The target is a DUF507 domain-containing protein from Bacteria division TA06.

Target sequence: MTSPIDRLKEIVDATCEELRYGNVSRAEAEELVQNVRREAERLIPDQMETYDLIYEARFRRLIEQFIDSQTRERASES

Starting nanobody, numbered sequentially along its chain: QVQLQESGGGLVQAGGSLRLSCAASGSISVFLGMGWYRQAPGKQRELVAHSLDDGANIYADSVKGRFTISRDNAKNTVYLQMNSLKPEDTAVYYCNAIQDSPDYGFQQYWGQGTQVTVSS

This is the structural model for those sequences.
Amino acid sequence: MTSPIDRLKEIVDATCEELRYGNVSRAEAEELVQNVRREAERLIPDQMETYDLIYEARFRRLIEQFIDSQTRERASES
Amino acid sequence: QVQLQESGGGLVQAGGSLRLSCAASGSISVFLGMGWYRQAPGKQRELVAHSLDDGANIYADSVKGRFTISRDNAKNTVYLQMNSLKPEDTAVYYCNAIQDSPDYGFQQYWGQGTQVTVSS
């Protein structure tokens, strides 16, 4: 039986993979992150401050690092 | 059981520097984050800085540019370099570590605190 935190970790890990390697748009990335947040609110509703510190912030950085940076890199090519 | 041992607090004049250390023992799991909170008399405990397992560092606005957090994963130790200290930084500083736990969700651990006093 998978605990709520273990279930959340699975969802987060899958989402991190998609943000890093899935070649998703910024809009698609925001939708993915919002879906994870809804699941977190269901699974660990009393720990969302910690969720924001650990996972929400991680997603925002991944979007900057892999999606926004990738867009700039492709735009700079001739 | 996880235990956090802080060191490095003390009395320093305004403009001075201190370096705090916090070593974790009793865990075989990687922490999701290690960092520092502080509490001044009559105030709520507040986040100062946190070093996360994805490599990011989070800072309170009041300390950005003056404090630097760093982490030595081989030693399970987090450091806080505090420069340009102000009397408003006077507080008890608490080490904090976060891991996930099937029984508790996010499990937080706290040190016993180390006093930092900045005199004018």
């Amino acid at each position: 039986m998978t605990s709520p935190i273990d279930r959340l970790k699975e969802i987060v890990d899958a989402t991190c993979e998609e943000l890093r390697y899935g070649n998703v748009s910024r809009a698609e990335a925001e939708e993915l992150v919002q879906n994870v947040r809804r699941e977190a609110e269901r699974l660990i509703p009393d720990q969302m401050e910690t969720y924001d510190l650990i996972y929400e912030a991680r997603f925002r950085r991944l979007i900057e690092q892999f999606i926004d940076s990738q867009t700039r890199e492709r735009a700079s090519e001739s | 059981q996880v235990q956090l041992q802080e060191s490095g607090g003390g009395l320093v004049q305004a403009g001075g520097s201190l370096r705090l250390s916090c070593a974790a023992s009793g865990s075989i799991s990687v922490f999701l984050g290690m960092g520092w909170y502080r509490q001044a008399p009559g105030k709520q405990r507040e986040l100062v800085a946190h070093s996360l397992d994805d490599g990011a560092n989070i800072y309170a606005d009041s300390v950005k540019g003056r404090f630097t957090i760093s982490r030595d994963n081989a030693k399970n130790t987090v450091y806080l370099q505090m420069n340009s200290l102000k009397p408003e930084d006077t507080a008890v500083y608490y080490c904090n570590a976060i891991q996930d736990s099937p029984d508790y969700g996010f499990q937080q651990y706290w040190g016993q605190g180390t006093q930092v006093t900045v005199s004018s």

All structures and binding outcomes here are computed predictions, and none has been checked by experiment.

Problem: The starting nanobody is the current lead. What does the swap F106->Y in its CDR3 loop do?

Solution: It is predicted to weaken binding greatly. Binder F106 nestles among target I5, I44, Q47, T50, Y51 and Y55, and makes a backbone hydrogen bond to Q47. Tyrosine adds only a hydroxyl, yet the candidate cannot be placed reliably on the target. This largely nonpolar pocket may lack room or a partner for that hydroxyl.

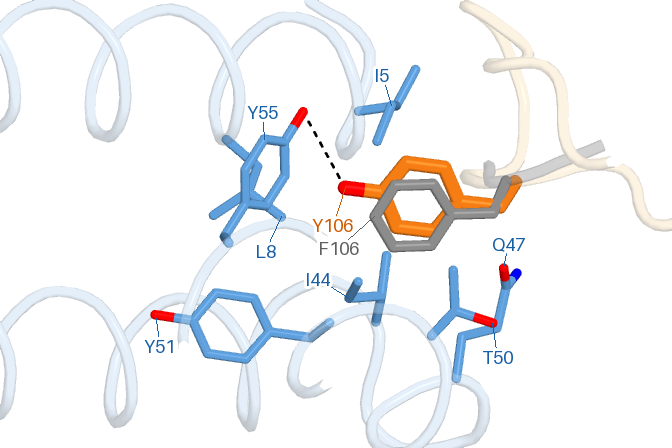
F106->Y among target I5, I44, Y51 and Y55, with the old side chain gray, the new one orange and target residues blue. These views use one predicted model apiece and draw its polar contacts as dashes; the text counts only contacts that most of the models share.

Problem: How does F106->M compare with the current lead?

Solution: Predicted binding weakens, so F106 stays. Binder M106 keeps the backbone bond to target Q47 and rests against T50 and Y51, but loses the packing with I5, I44, Q47 and Y55. A new contact between binder D100 and target K9 does not compensate. A flexible chain probably fills the pocket less completely than a flat ring.

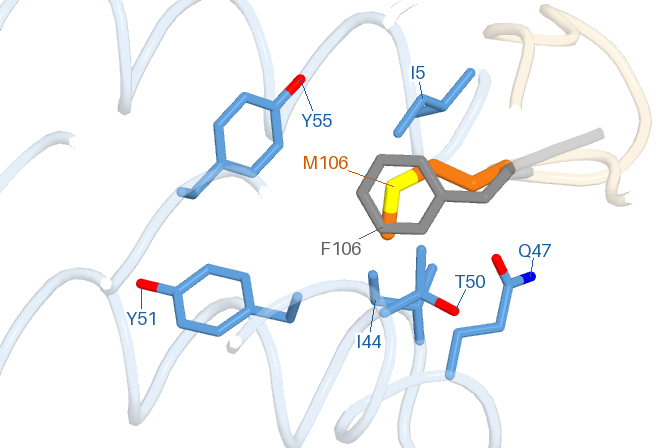
F106->M beside target I5, I44, Q47, T50, Y51 and Y55.

Problem: What follows from D54->P + F106->L, in CDR2 and CDR3?

Solution: The pair is predicted to weaken binding sharply and is dropped. In the current lead, binder D54 lies against target R58 and forms a salt bridge with R61. Proline removes that charge and constrains the backbone, while leucine removes the aromatic ring. Either could matter, and no dependable bound structure emerges to distinguish them.

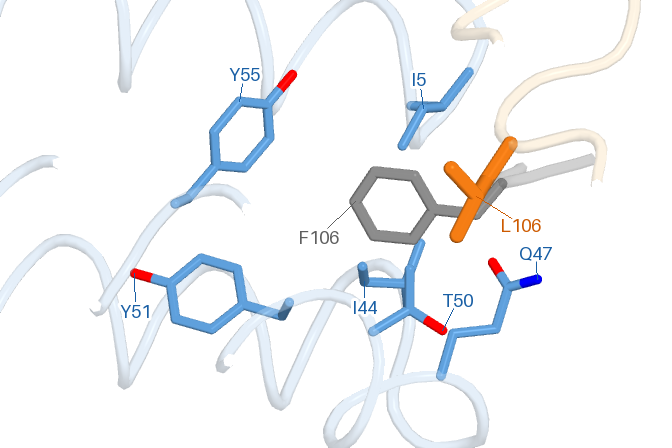
F106->L laid onto the current lead's pose, near target I5, I44, Y51 and Y55.

Problem: How does the CDR3 pair Y104->V + F106->Y fare?

Solution: Modelled binding is much weaker, and the current lead stands. Binder Y104 makes a backbone hydrogen bond to target Q47, which valine could in principle keep, but this candidate's placement is too uncertain to tell. Since F106->Y causes a large loss alone, the result says little about valine.

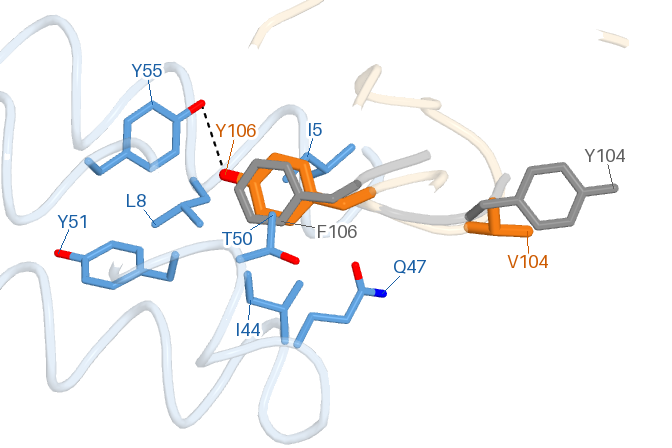
Y104->V + F106->Y with target I5, I44, Q47, T50 and Y51.

Problem: What is the effect of D53->E + F106->Y?

Solution: It is predicted to weaken binding, and neither swap is kept. Binder D53 forms a salt bridge with target R58, and glutamate offers the same charge on a longer arm. The loss is smaller than with F106->Y alone, so glutamate may offset some of it, but without a trustworthy pose the contacts cannot show how.

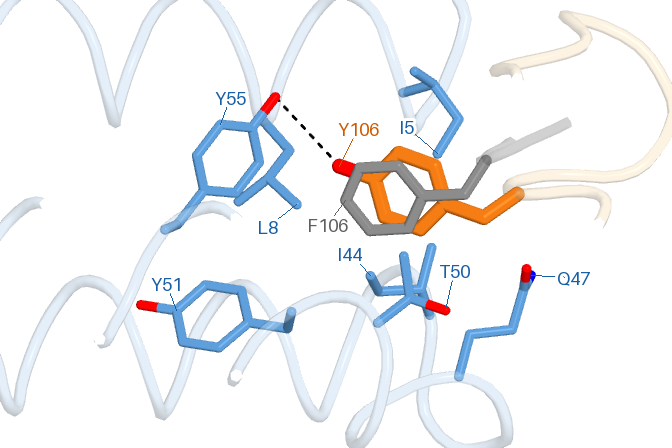
F106->Y surrounded by target I5, L8, I44, Y51 and Y55.

Problem: And what of D54->Q + F106->Y?

Solution: Predicted binding falls steeply, leaving the current lead in place. Glutamine can form hydrogen bonds but lacks the charge that pairs binder D54 with target R61. The candidate has no well-defined bound position, and the tyrosine could account for that by itself.

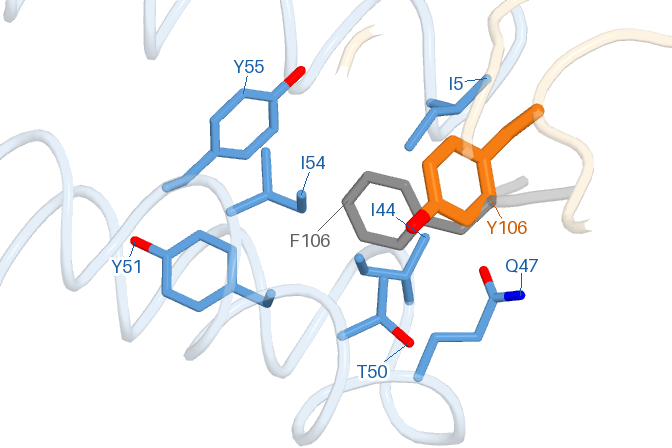
F106->Y overlaid on the current lead's pose, with target I5, I44, Y51, I54 and Y55.

Problem: What happens with A56->G in CDR2?

Solution: This swap is predicted to strengthen binding, and the candidate becomes the current lead. Binder position 56 only grazes target R61, whether alanine or glycine, so the contacts do not explain the gain. Glycine permits backbone angles that alanine disfavors, which might ease the loop carrying binder D53 and D54.

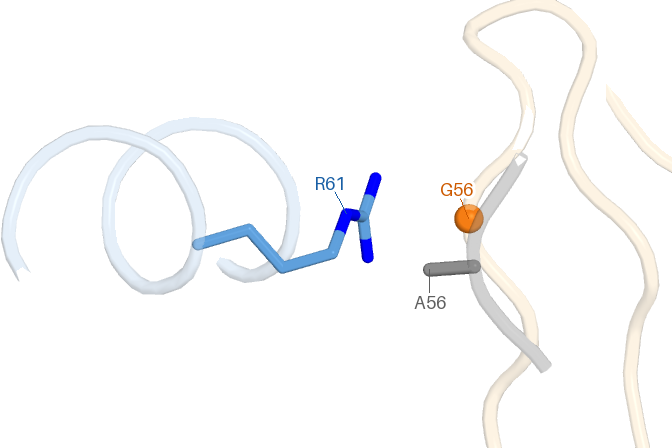
A56->G next to target R61.

Problem: With G56 carried forward, what does D53->S + F106->L do?

Solution: It is predicted to weaken binding greatly and is set aside. Binder S53 merely brushes target R58, where aspartate made a salt bridge. Binder L106 retains the backbone bond to target Q47 and contacts I5, I44, T50 and Y51, but no longer packs against Q47 or Y55. Either loss may contribute. A close approach of like charges, binder D100 and target D6, also disappears without rescuing the candidate.

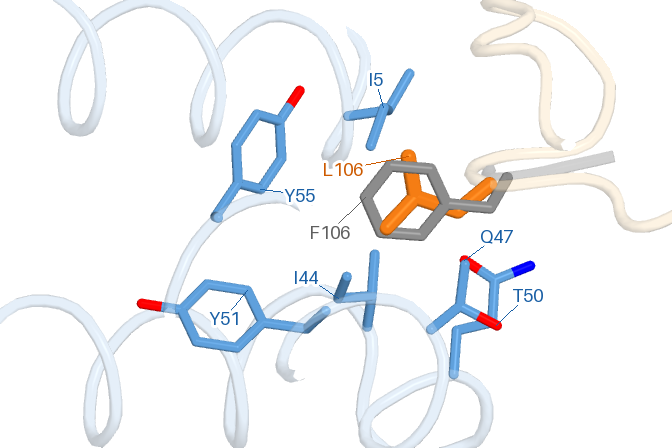
F106->L among target I5, I44, Q47, T50, Y51 and Y55.

Problem: How does L32->T + Y104->R, in CDR1 and CDR3, compare?

Solution: Computed binding is far weaker, so the current lead is unchanged. Binder L32 makes a nonpolar contact with target I54, which the smaller, polar threonine may serve poorly. Arginine adds a positive charge where binder Y104 bonds to target Q47. The candidate yields no reliable complex, and the effects cannot be separated.

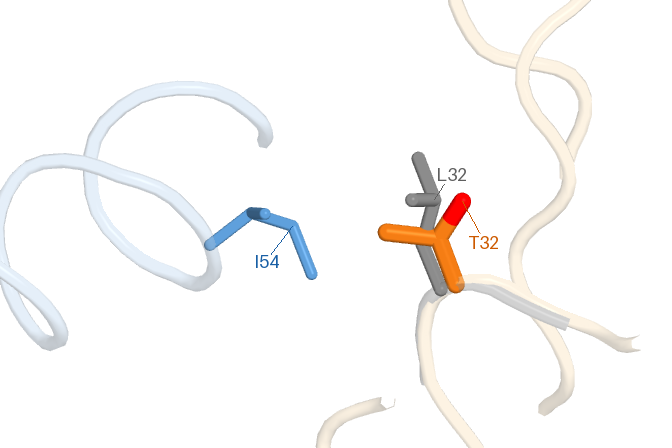
L32->T beside target I54.

Problem: What comes of I98->V + P102->I in CDR3?

Solution: The swaps are predicted to weaken binding severely and are discarded. Binder V98 meets target T50 and I54 as isoleucine does, and position 102 still only skims target S3, I5 and D6. These contacts leave the loss unexplained. Removing proline might loosen the loop, or the shorter valine might fit less snugly.

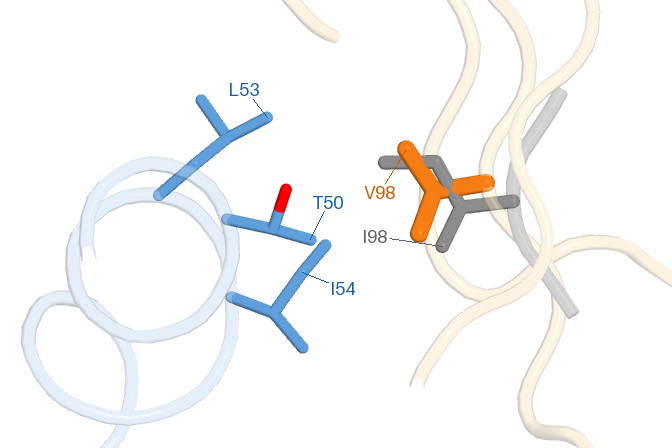
I98->V with target T50, L53 and I54.

Problem: What does L32->P + L52->G do across CDR1 and CDR2?

Solution: Predicted binding weakens greatly, and the current lead remains. Binder P32 still meets target I54, but G52 gives up leucine's light contact with target L53, I54 and R61. Binder D54 loses its packing and a salt bridge with target R58, and binder I58 leaves target L53, although binder F106 gains contact with target I54. This suggests that CDR2 shifts, with neither swap singled out as the cause.

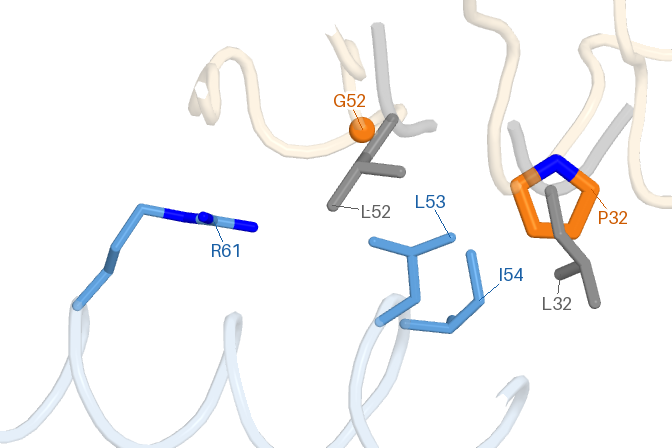
L32->P + L52->G near target L53, I54 and R61.

Problem: How does Q99->R + S101->N in CDR3 turn out?

Solution: The pair is predicted to strengthen binding, and both swaps join the current lead. Binder position 99 has no consistent target contact before or after, and position 101 remains at the fringe of target I5. Direct contacts offer no explanation. An effect on loop shape or overall charge is possible.

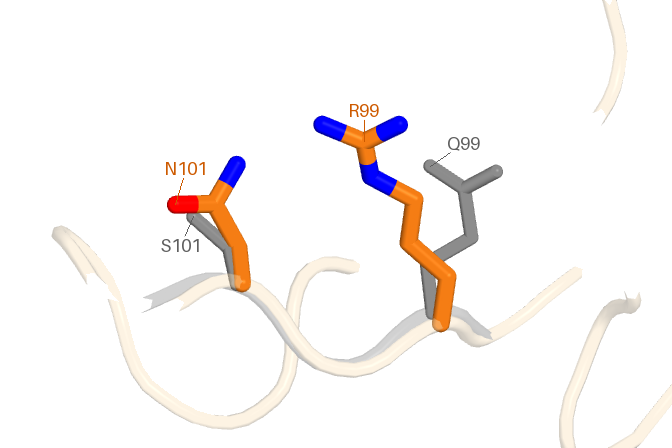
Q99->R + S101->N, with no target residue near enough to be drawn.

Problem: On top of G56, R99 and N101, what does I58->Y + Y104->V do?

Solution: Modelled binding strengthens, making this candidate the current lead. Binder I58 lies against target L53 and A57, whereas Y58 keeps only L53, and binder L52 now settles against that same leucine. Binder V104 preserves the backbone hydrogen bond to target Q47, which evidently needs no aromatic ring. Closer nonpolar packing around target L53 may help, though neither swap is tested alone.

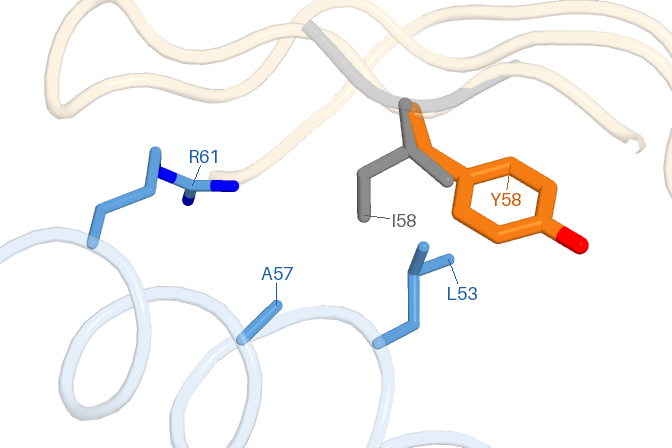
I58->Y beside target L53, A57 and R61.

Problem: With Y58 and V104 in place, what follows from D54->E + V104->Q?

Solution: The candidate is predicted to bind much more weakly and is not kept. Binder E54 still lies against target R58, but its salt bridge goes to R58 instead of R61. Binder Q104 loses the backbone bond to target Q47, and framework L47 of the binder leaves target L53. These losses apparently outweigh new contacts from binder I98 to target I54 and binder P102 to target S3, and the separation of binder D100 from target D6.

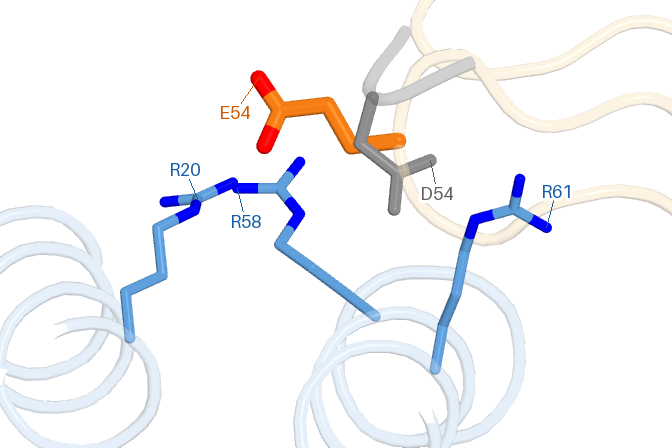
D54->E with target R20, R58 and R61.

Problem: What is the result of H50->Y + D54->T in CDR2?

Solution: It is predicted to weaken binding, so the current lead holds. Binder T54 stays against target R58 but cannot form the salt bridge to R61. Binder Y50 contacts target L53 as histidine does, yet binder L47, L52 and Y58 all lose that contact, while binder L52 and I98 pick up target I54. The larger ring may crowd its neighbors, and the missing charge may also count.

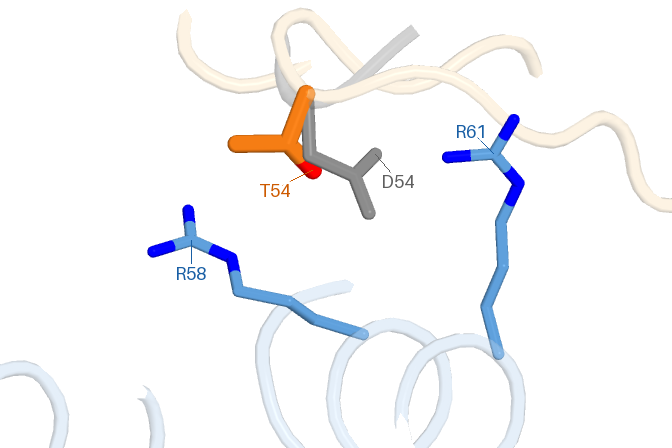
D54->T next to target R58 and R61.

Problem: How does N57->W + F106->V fare?

Solution: Predicted binding drops greatly, and both swaps are rejected. Binder N57 has only glancing contact with target R61, and tryptophan adds considerable bulk there. Valine is probably too short to span the pocket occupied by binder F106. No credible bound arrangement is available to test either idea.

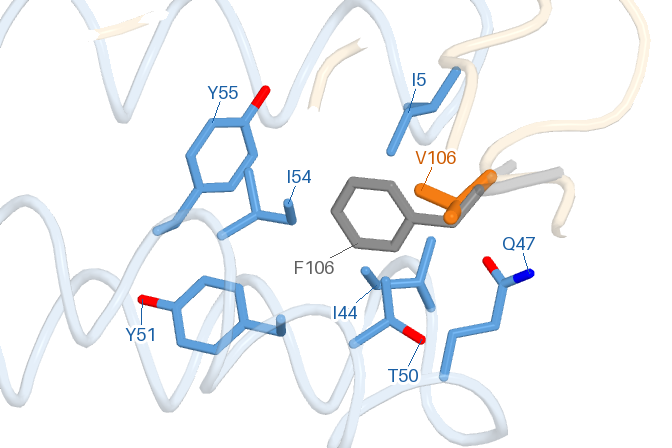
F106->V laid onto the current lead's pose, among target I5, I44, Y51, I54 and Y55.

The best design overall carries A56->G + I58->Y + Q99->R + S101->N + Y104->V. It is predicted to bind far more strongly than the start, with a confidently modelled interface.

Final sequence: QVQLQESGGGLVQAGGSLRLSCAASGSISVFLGMGWYRQAPGKQRELVAHSLDDGGNYYADSVKGRFTISRDNAKNTVYLQMNSLKPEDTAVYYCNAIRDNPDVGFQQYWGQGTQVTVSS

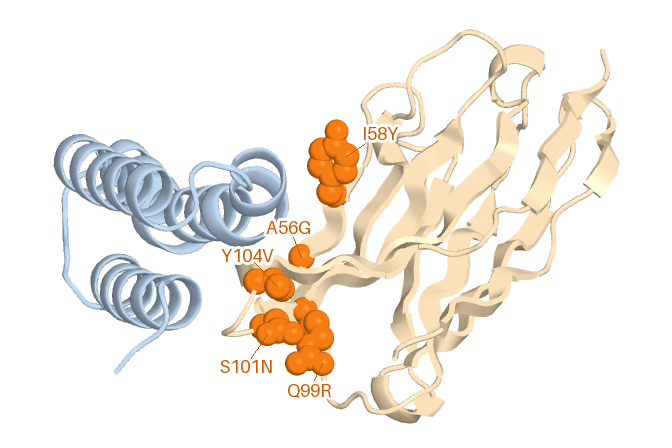
The whole final complex, with the target pale blue, the binder pale orange and side chains that differ from the start as orange spheres.

The predictions favor phenylalanine at binder position 106, in the pocket formed by target I5, I44, Q47, T50, Y51 and Y55. Tyrosine and methionine each weaken predicted binding, as does every pair containing leucine or valine there. Nearby, the favored design hydrogen bonds to target Q47 through backbone contacts at binder 104 and 106, and to target T50 through binder Q108. Either valine or tyrosine at 104 supports that bond.

Around target T50, L53 and I54, the predictions favor largely nonpolar packing: binder L47, H50, L52 and Y58 on L53, binder L32 on I54, and binder I98 on T50. Target R58 and R61 pair with the short acidic side chains of binder D53 and D54, although those positions are only changed alongside others. At the binder's edges, G56 and the R99 and N101 pair are favored for reasons the contacts do not reveal. On this computed evidence, avoid replacing binder F106, disturbing the salt bridges or backbone bonds, or loosening the cluster around target L53.